# Side-chain substitutions in a minibinder against an HPt domain protein

Phe26 lends its aromatic ring to a helical surface of the target, an HPt domain-containing protein from an unclassified Phycicoccus. Together with two methionines and a valine it forms a hydrophobic patch, which adjoins a glycine-rich stretch and is bordered by arginines.

Target sequence: MPTDPDRAAAGGDGAKAPMDAVMAAFRDRARDTNLARVEVIEEALGHLQRGVLREEARLTARRAAHSLVGSAGTFGMREASELGRSLEAILDDATGAVGPQVRAGRGLEVVTRLRVALGGSGGSGGSDGSGAPNRPGGGSDSW

Starting binder, 75 residues: PSKKILEKLYKKVAKRLKKKMPNISPEELEKLVKFFKALVERAIEIQKEINGDEDDFDFEWLEDFGDYFVDYVSN

Folding the sequences together gives this model.
Amino acid sequence: MPTDPDRAAAGGDGAKAPMDAVMAAFRDRARDTNLARVEVIEEALGHLQRGVLREEARLTARRAAHSLVGSAGTFGMREASELGRSLEAILDDATGAVGPQVRAGRGLEVVTRLRVALGGSGGSGGSDGSGAPNRPGGGSDSW
Amino acid sequence: PSKKILEKLYKKVAKRLKKKMPNISPEELEKLVKFFKALVERAIEIQKEINGDEDDFDFEWLEDFGDYFVDYVSN
């Protein structure tokens, strides 16, 4: 197994983390960046599904998907890169035969798979209830 | 990515490293920039294997890569 990368400043001893260890650290940082890109894409798909996606937001989300394709590719994450390309296509001009609700739904399915491919399944313990409501006892009384 | 875009990235990273580590010697700064260049070249190789002949790295991704490096070596 590769050893932990040396996180001390590289200038001290002349010893540096091996290139593989540095690339692994960058991949971990890139995962967080790419998960943030997925959030931008998901929000745009939600607006597309409701028929209110503005052109500026569409282009922003398309650019986020494009950057994710390149980033995932840089770290050898083939499936994540391919899923990002699918999202780019969904966010492109909607001249196809399917309407925006169907395209957005397909996109949201891709987002779910993309999060798994990026390694987000175990992120900070985020698997909450799947939208199951807190019905009976509480009512929705958030202050 | 073009040689000009890469040279701008390398100069920007060198400036940021010197700003974060103002006492760094010119020799150590040169070593860090050389290492960053090797990382970028490695990243380009991997990208080509995954995505084929797509020559264009997104500039936003290249800037992120620079940010990762500056943070990694100065923190």

The binder meets this surface mainly through its second and third helices. Each variant is compared with the reference, meaning the best design up to that point. Every structure and binding outcome here comes from computation, and none from measurement.

## 1. I46T

Ile46, in binder helix 2, rests against target Thr74 and Phe75. Replacing it with threonine is predicted to improve binding, and the variant becomes the reference. Thr46 retains only the Thr74 contact, while binder Asn51 now lies against target Arg85. A smaller, more polar side chain may let this end of the helix settle more comfortably.

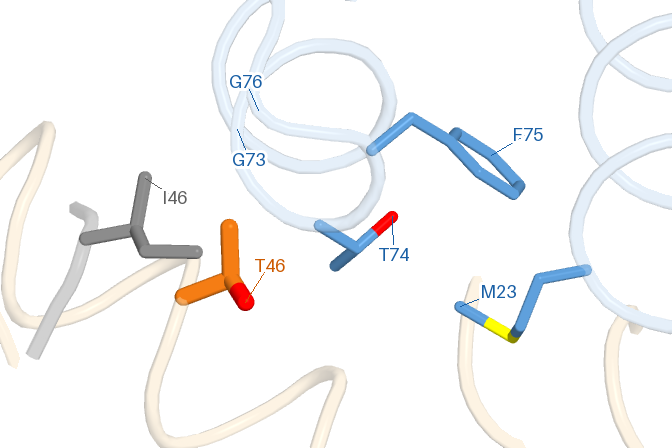
I46T near target Thr74 and Phe75, with the old side chain in gray, the new one in orange and target residues in blue. Each close-up shows one of several predicted models, with close polar atoms joined by dashes; the text follows the consensus of the predictions, so the two can differ.

## 2. L39A

Binder Leu39 reaches from helix 2 to target Met19, Val22, Met23 and Phe26. With alanine here, predicted binding is greatly reduced. Ala39 touches only Met19, the binder shifts, and other helix 2 contacts are lost. A methyl group probably cannot fill the space that leucine occupies on the hydrophobic patch.

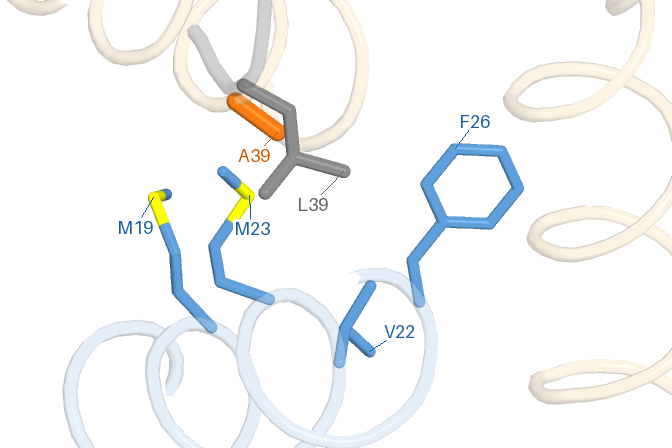
L39A with target Met19, Val22, Met23 and Phe26.

## 3. A38G

Ala38 of binder helix 2 only grazes target Met19. The substitution to glycine is predicted to be neutral and is not retained. Gly38 is just as marginal a neighbor of Met19, suggesting that the methyl group adds little to the interface.

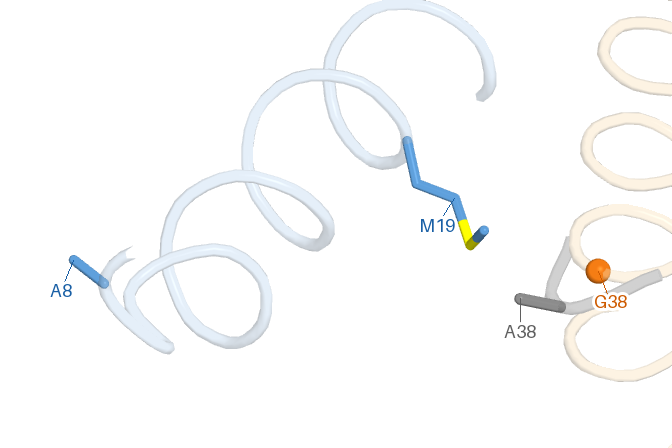
A38G with target Ala8 and Met19.

## 4. F65Q

In binder helix 3, Phe65 sits among target Met23, Phe26 and Phe75. Glutamine in its place is predicted to be strongly deleterious. The variant cannot be placed reliably on the target, so its contacts are unknown. Exchanging an aromatic ring for a polar amide plausibly disrupts the nonpolar center of the interface.

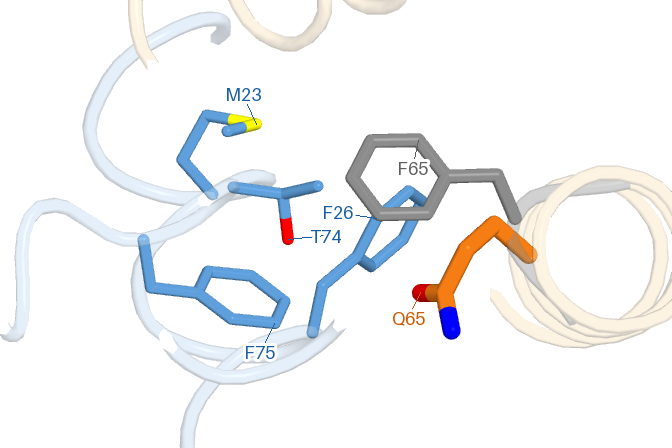
F65Q overlaid on the earlier design's pose, with target Met23, Phe26, Thr74 and Phe75.

## 5. Q47R

Gln47, in binder helix 2, lies along target Gly70, Gly73 and Thr74, with a hydrogen bond between its backbone and that of Gly73. Arginine is predicted to improve binding markedly, and it joins I46T in the reference. Arg47 covers the same three residues, but the backbone bond is absent and binder Asn51 loses its contacts with target Arg85. A long side chain may suit the open surface left by the glycines, although the contacts do not explain so large a gain.

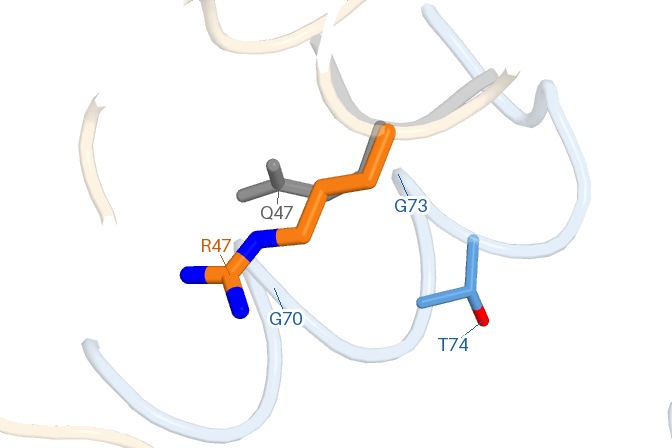
Q47R beside target Gly70, Gly73 and Thr74.

## 6. A38P

Proline replaces binder Ala38, which makes only glancing contact with target Met19. Predicted binding is reduced. Pro38 engages Met19 more fully, but binder Ala43 and Arg47 both leave target Thr74. Since glycine is tolerated here, the likely cause is helix distortion by proline, which lacks a backbone amide hydrogen.

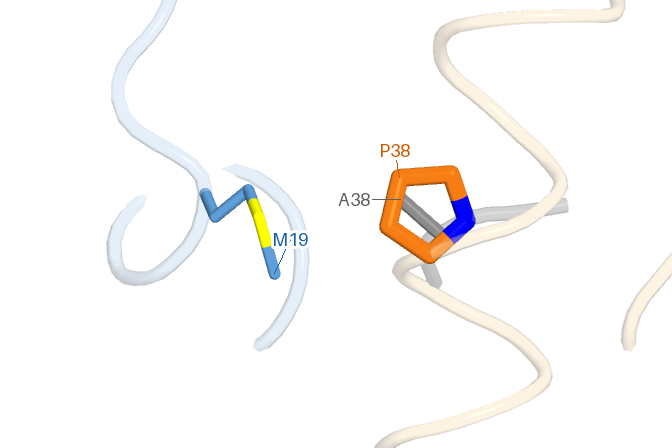
A38P near target Met19, with the previous binder overlaid on the new pose.

## 7. Y68I

Tyr68 of binder helix 3 spans target Phe26, Arg29 and Ala30. The change to isoleucine is predicted to impair binding severely. Ile68 keeps Phe26 and Arg29 but misses Ala30, and the salt bridge from binder Glu60 to target Arg37 disappears. The short, branched side chain seems unable to match the reach and flat face of tyrosine.

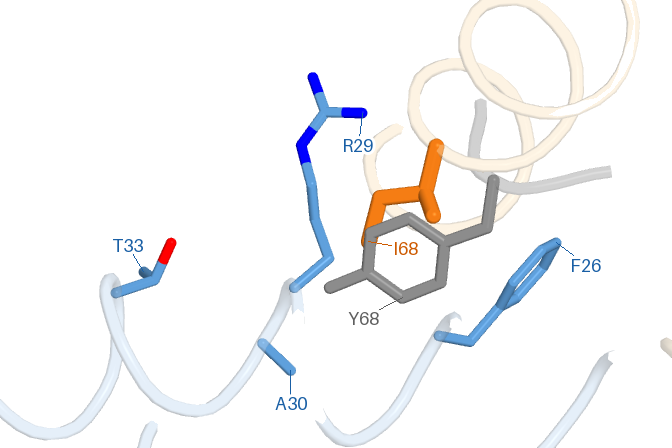
Y68I with target Phe26, Arg29, Ala30 and Thr33.

## 8. F69M

The next binder residue, Phe69, contacts only target Phe26. Methionine leaves predicted binding essentially unchanged, and the reference stands. Met69 also meets Phe26, so a flexible nonpolar chain apparently serves about as well as a ring.

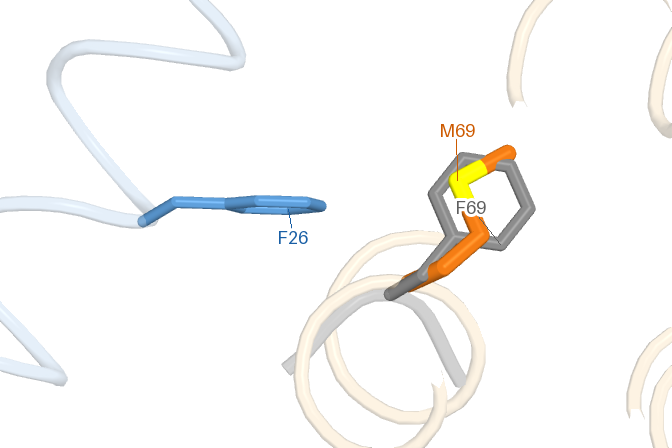
F69M beside target Phe26.

## 9. Y68F

This substitution removes the hydroxyl from binder Tyr68, which lies against target Phe26, Arg29 and Ala30. It is predicted to be deleterious. Phe68 trades target Ala30 for Ala25, and several helix 2 contacts vanish, including that of binder Leu39 with target Phe26. The penalty is smaller than with isoleucine, suggesting that both ring and hydroxyl contribute. Tyr68 hydrogen-bonds to target Thr33 in the starting model, but that bond is not evident in the reference, so the hydroxyl's role is uncertain.

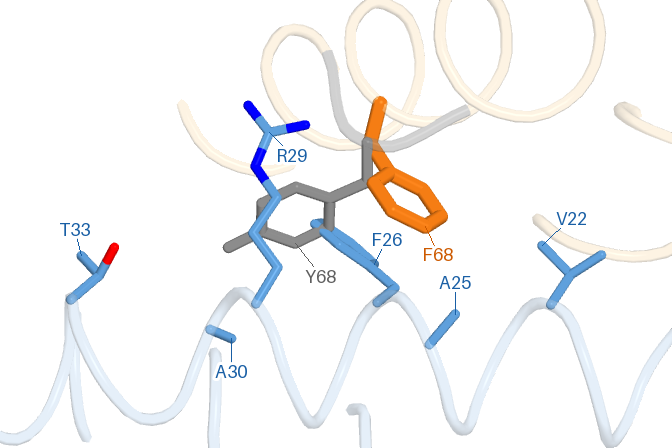
Y68F with target Ala25, Phe26, Arg29, Ala30 and Thr33.

## 10. F69L

Binder Phe69, a partner of target Phe26, is changed to leucine. The effect is predicted to be neutral, and phenylalanine stays. Leu69 preserves the contact, as methionine does, which points to a position that accepts several sizeable hydrophobic shapes.

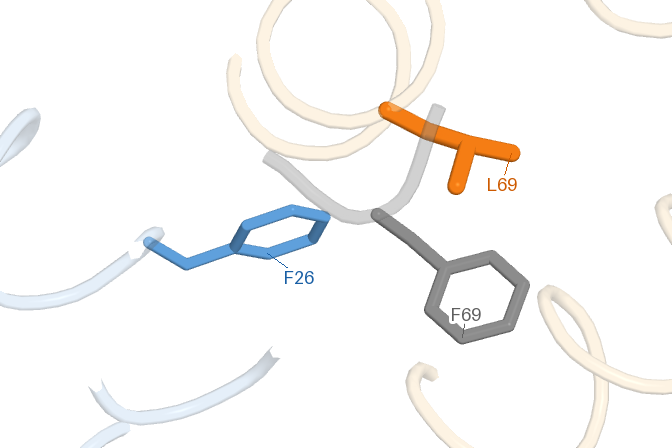
F69L beside target Phe26.

## 11. L32R

Leu32, in binder helix 2, has no consistent contact with the target. Predicted binding is about the same with arginine, which is not adopted. Arg32 finds no stable partner either, probably because the position lies outside the interface.

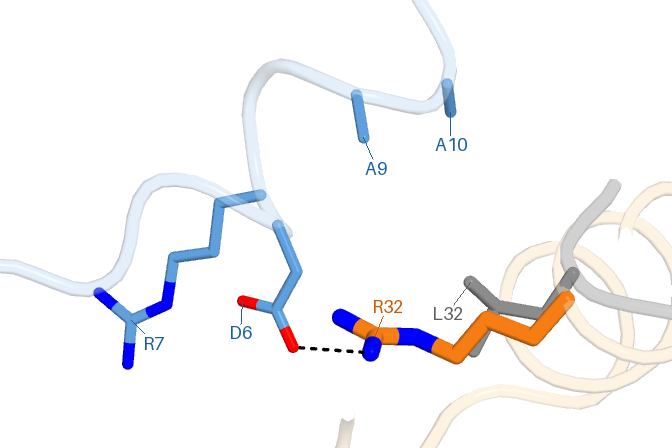
L32R with target Asp6, Arg7, Ala9 and Ala10.

## 12. D56W

Asp56, in the loop between binder helices 2 and 3, just brushes target His66. Tryptophan is predicted to be neutral and is not carried forward. Trp56 does rest on His66, but an added contact from a loop at the rim may be worth little.

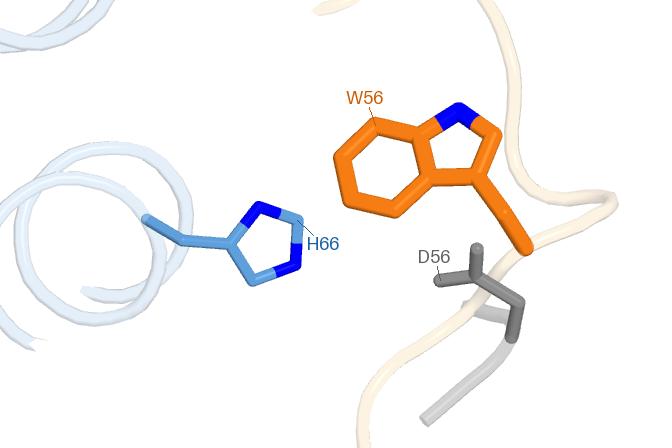
D56W beside target His66.

## 13. L39F

A phenylalanine takes the place of binder Leu39 among target Met19, Val22, Met23 and Phe26. Predicted binding is sharply reduced. Phe39 gives up Met19 and Val22 and reaches target Phe75; the binder moves, and its Arg42 loses target Met19, Asp20 and Met23. Taken with the alanine variant, this suggests a space of limited size that a ring overfills.

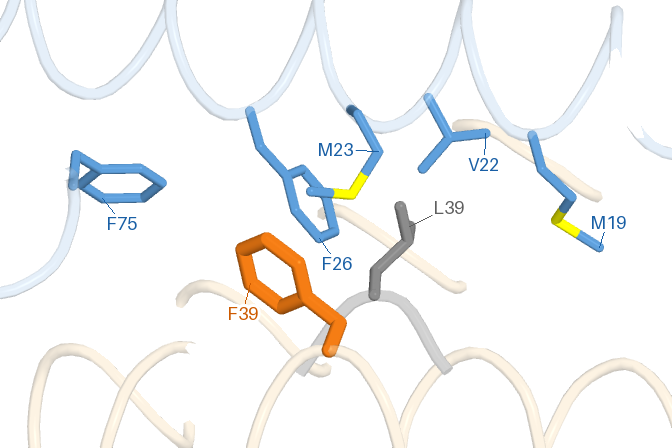
L39F with target Met19, Val22, Met23, Phe26 and Phe75.

## 14. L39V

Valine shortens binder Leu39, with its four hydrophobic partners, by one carbon. This is predicted to impair binding, though less than alanine or phenylalanine does. Val39 holds target Met19, Val22 and Phe26 but not Met23, and binder Glu60 loses its salt bridge to target Arg37. Of the four residues compared here, only leucine appears to have the length and shape to span the patch.

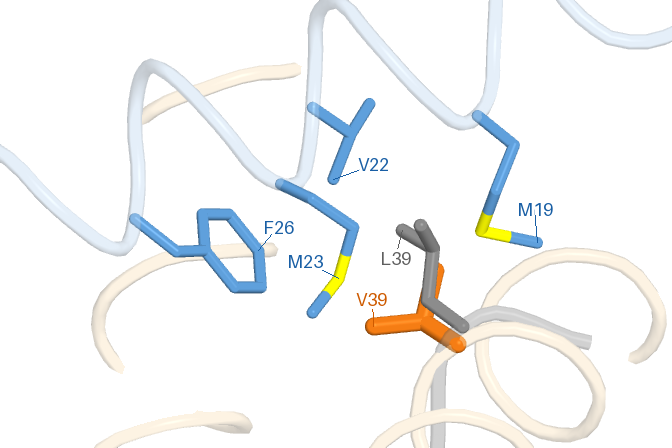
L39V with target Met19, Val22, Met23 and Phe26.

## 15. R42Y

Arg42 of binder helix 2 runs alongside target Met19 and Met23 and forms a salt bridge with Asp20. Tyrosine here is predicted to be deleterious. Tyr42 keeps both methionine contacts but cannot form the salt bridge, and binder Ala43 leaves target Thr74. Arginine probably fits because it offers both a nonpolar stem and a positive tip.

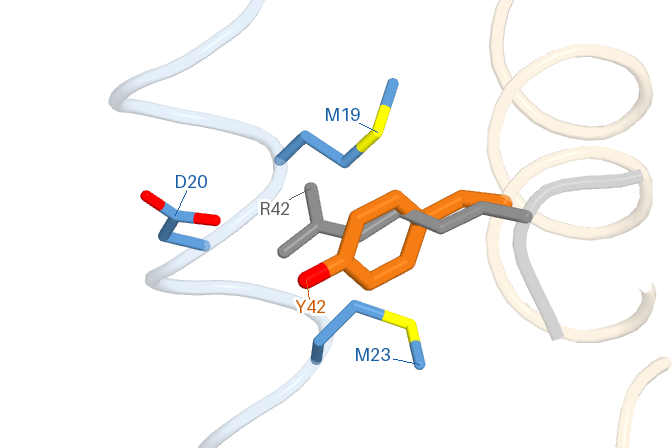
R42Y with target Met19, Asp20 and Met23.

## 16. I50W

Near the end of binder helix 2, Ile50 lies against target Gly73, Gly76 and Arg78. A large reduction in predicted binding follows its replacement by tryptophan. Trp50 loses Gly73, binder Ala43 and Arg47 lose target Thr74, and binder Glu60 parts from target Arg37. The bulky indole may keep the helix from approaching the glycine-rich surface closely.

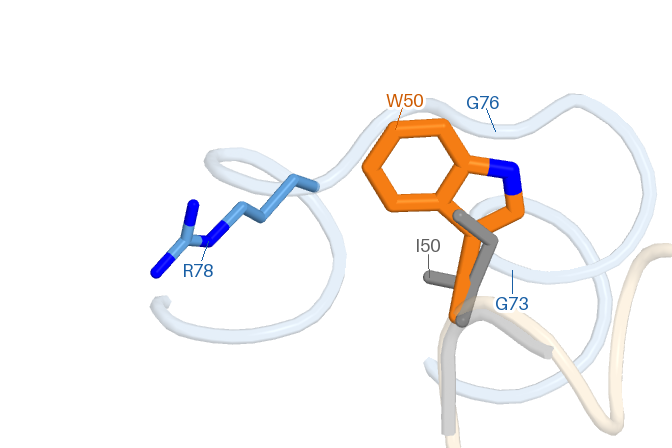
I50W with target Gly73, Gly76 and Arg78, the previous binder overlaid on the new pose.

## 17. E54Q

Binder loop residue Glu54 forms a salt bridge with target Arg85. With glutamine, predicted binding is effectively unchanged, and the reference is kept. Gln54 has no persistent target contact. The ion pair may contribute little, as is common where water competes for both charges.

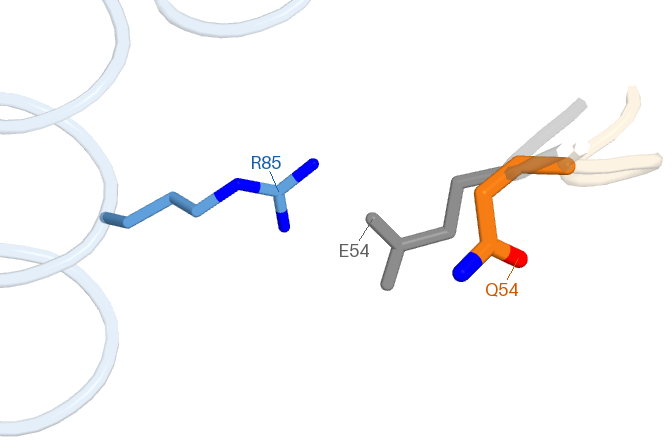
E54Q near target Arg85.

## 18. N51Q

Asn51, in binder helix 2, hydrogen-bonds to target Ser81. Lengthening it to glutamine is predicted to be highly deleterious. Gln51 keeps that bond and adds one to the backbone of target Val69, yet binder Glu60 loses target Arg37 and binder Phe65 loses target Thr74. Accommodating the extra methylene may disturb helix 3, though the contacts only partly explain the size of the penalty.

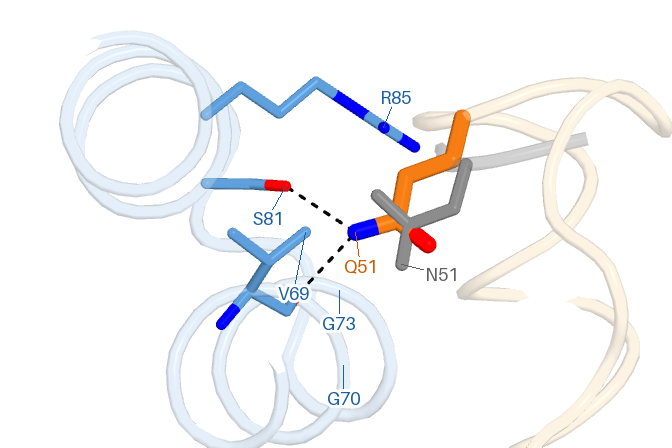
N51Q with target Val69, Gly70, Gly73, Ser81 and Arg85.

## The final design

The best design carries I46T and Q47R. Its predicted binding is much improved over the start, and its interface is modelled with confidence.

Final sequence: PSKKILEKLYKKVAKRLKKKMPNISPEELEKLVKFFKALVERAIETRKEINGDEDDFDFEWLEDFGDYFVDYVSN

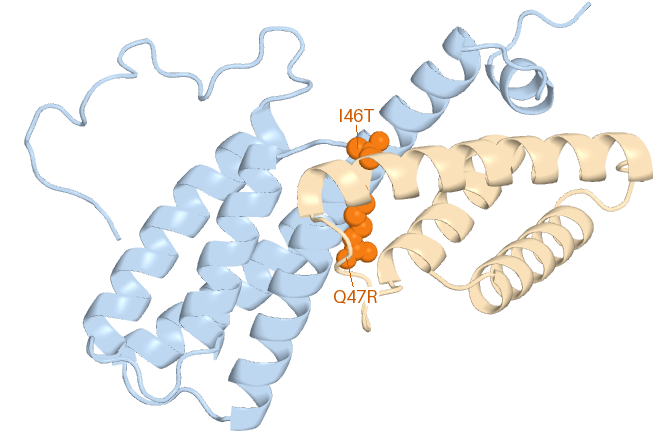
The final complex, with the target in pale blue, the binder in pale orange and the substituted Thr46 and Arg47 side chains as orange spheres.

## What the target wants from a binder

The predictions favor a closely fitted hydrophobic center around target Met23 and Phe26. On the binder this means leucine at 39, where both smaller and larger replacements fare worse, phenylalanine over a polar amide at 65, and tyrosine with its hydroxyl at 68. Position 69 accepts phenylalanine, methionine or leucine. At 42, arginine is favored, pairing with target Asp20 while covering the adjacent methionines.

Along the target's glycine-rich stretch, the models prefer binder threonine at 46 and arginine at 47, with isoleucine at 50 and the short amide of asparagine at 51. They disfavor tryptophan at 50, a longer amide at 51 and proline at 38 within helix 2. The substitutions tried at peripheral binder positions 32, 54 and 56 make little difference, and an extra contact or hydrogen bond does not by itself improve predicted binding.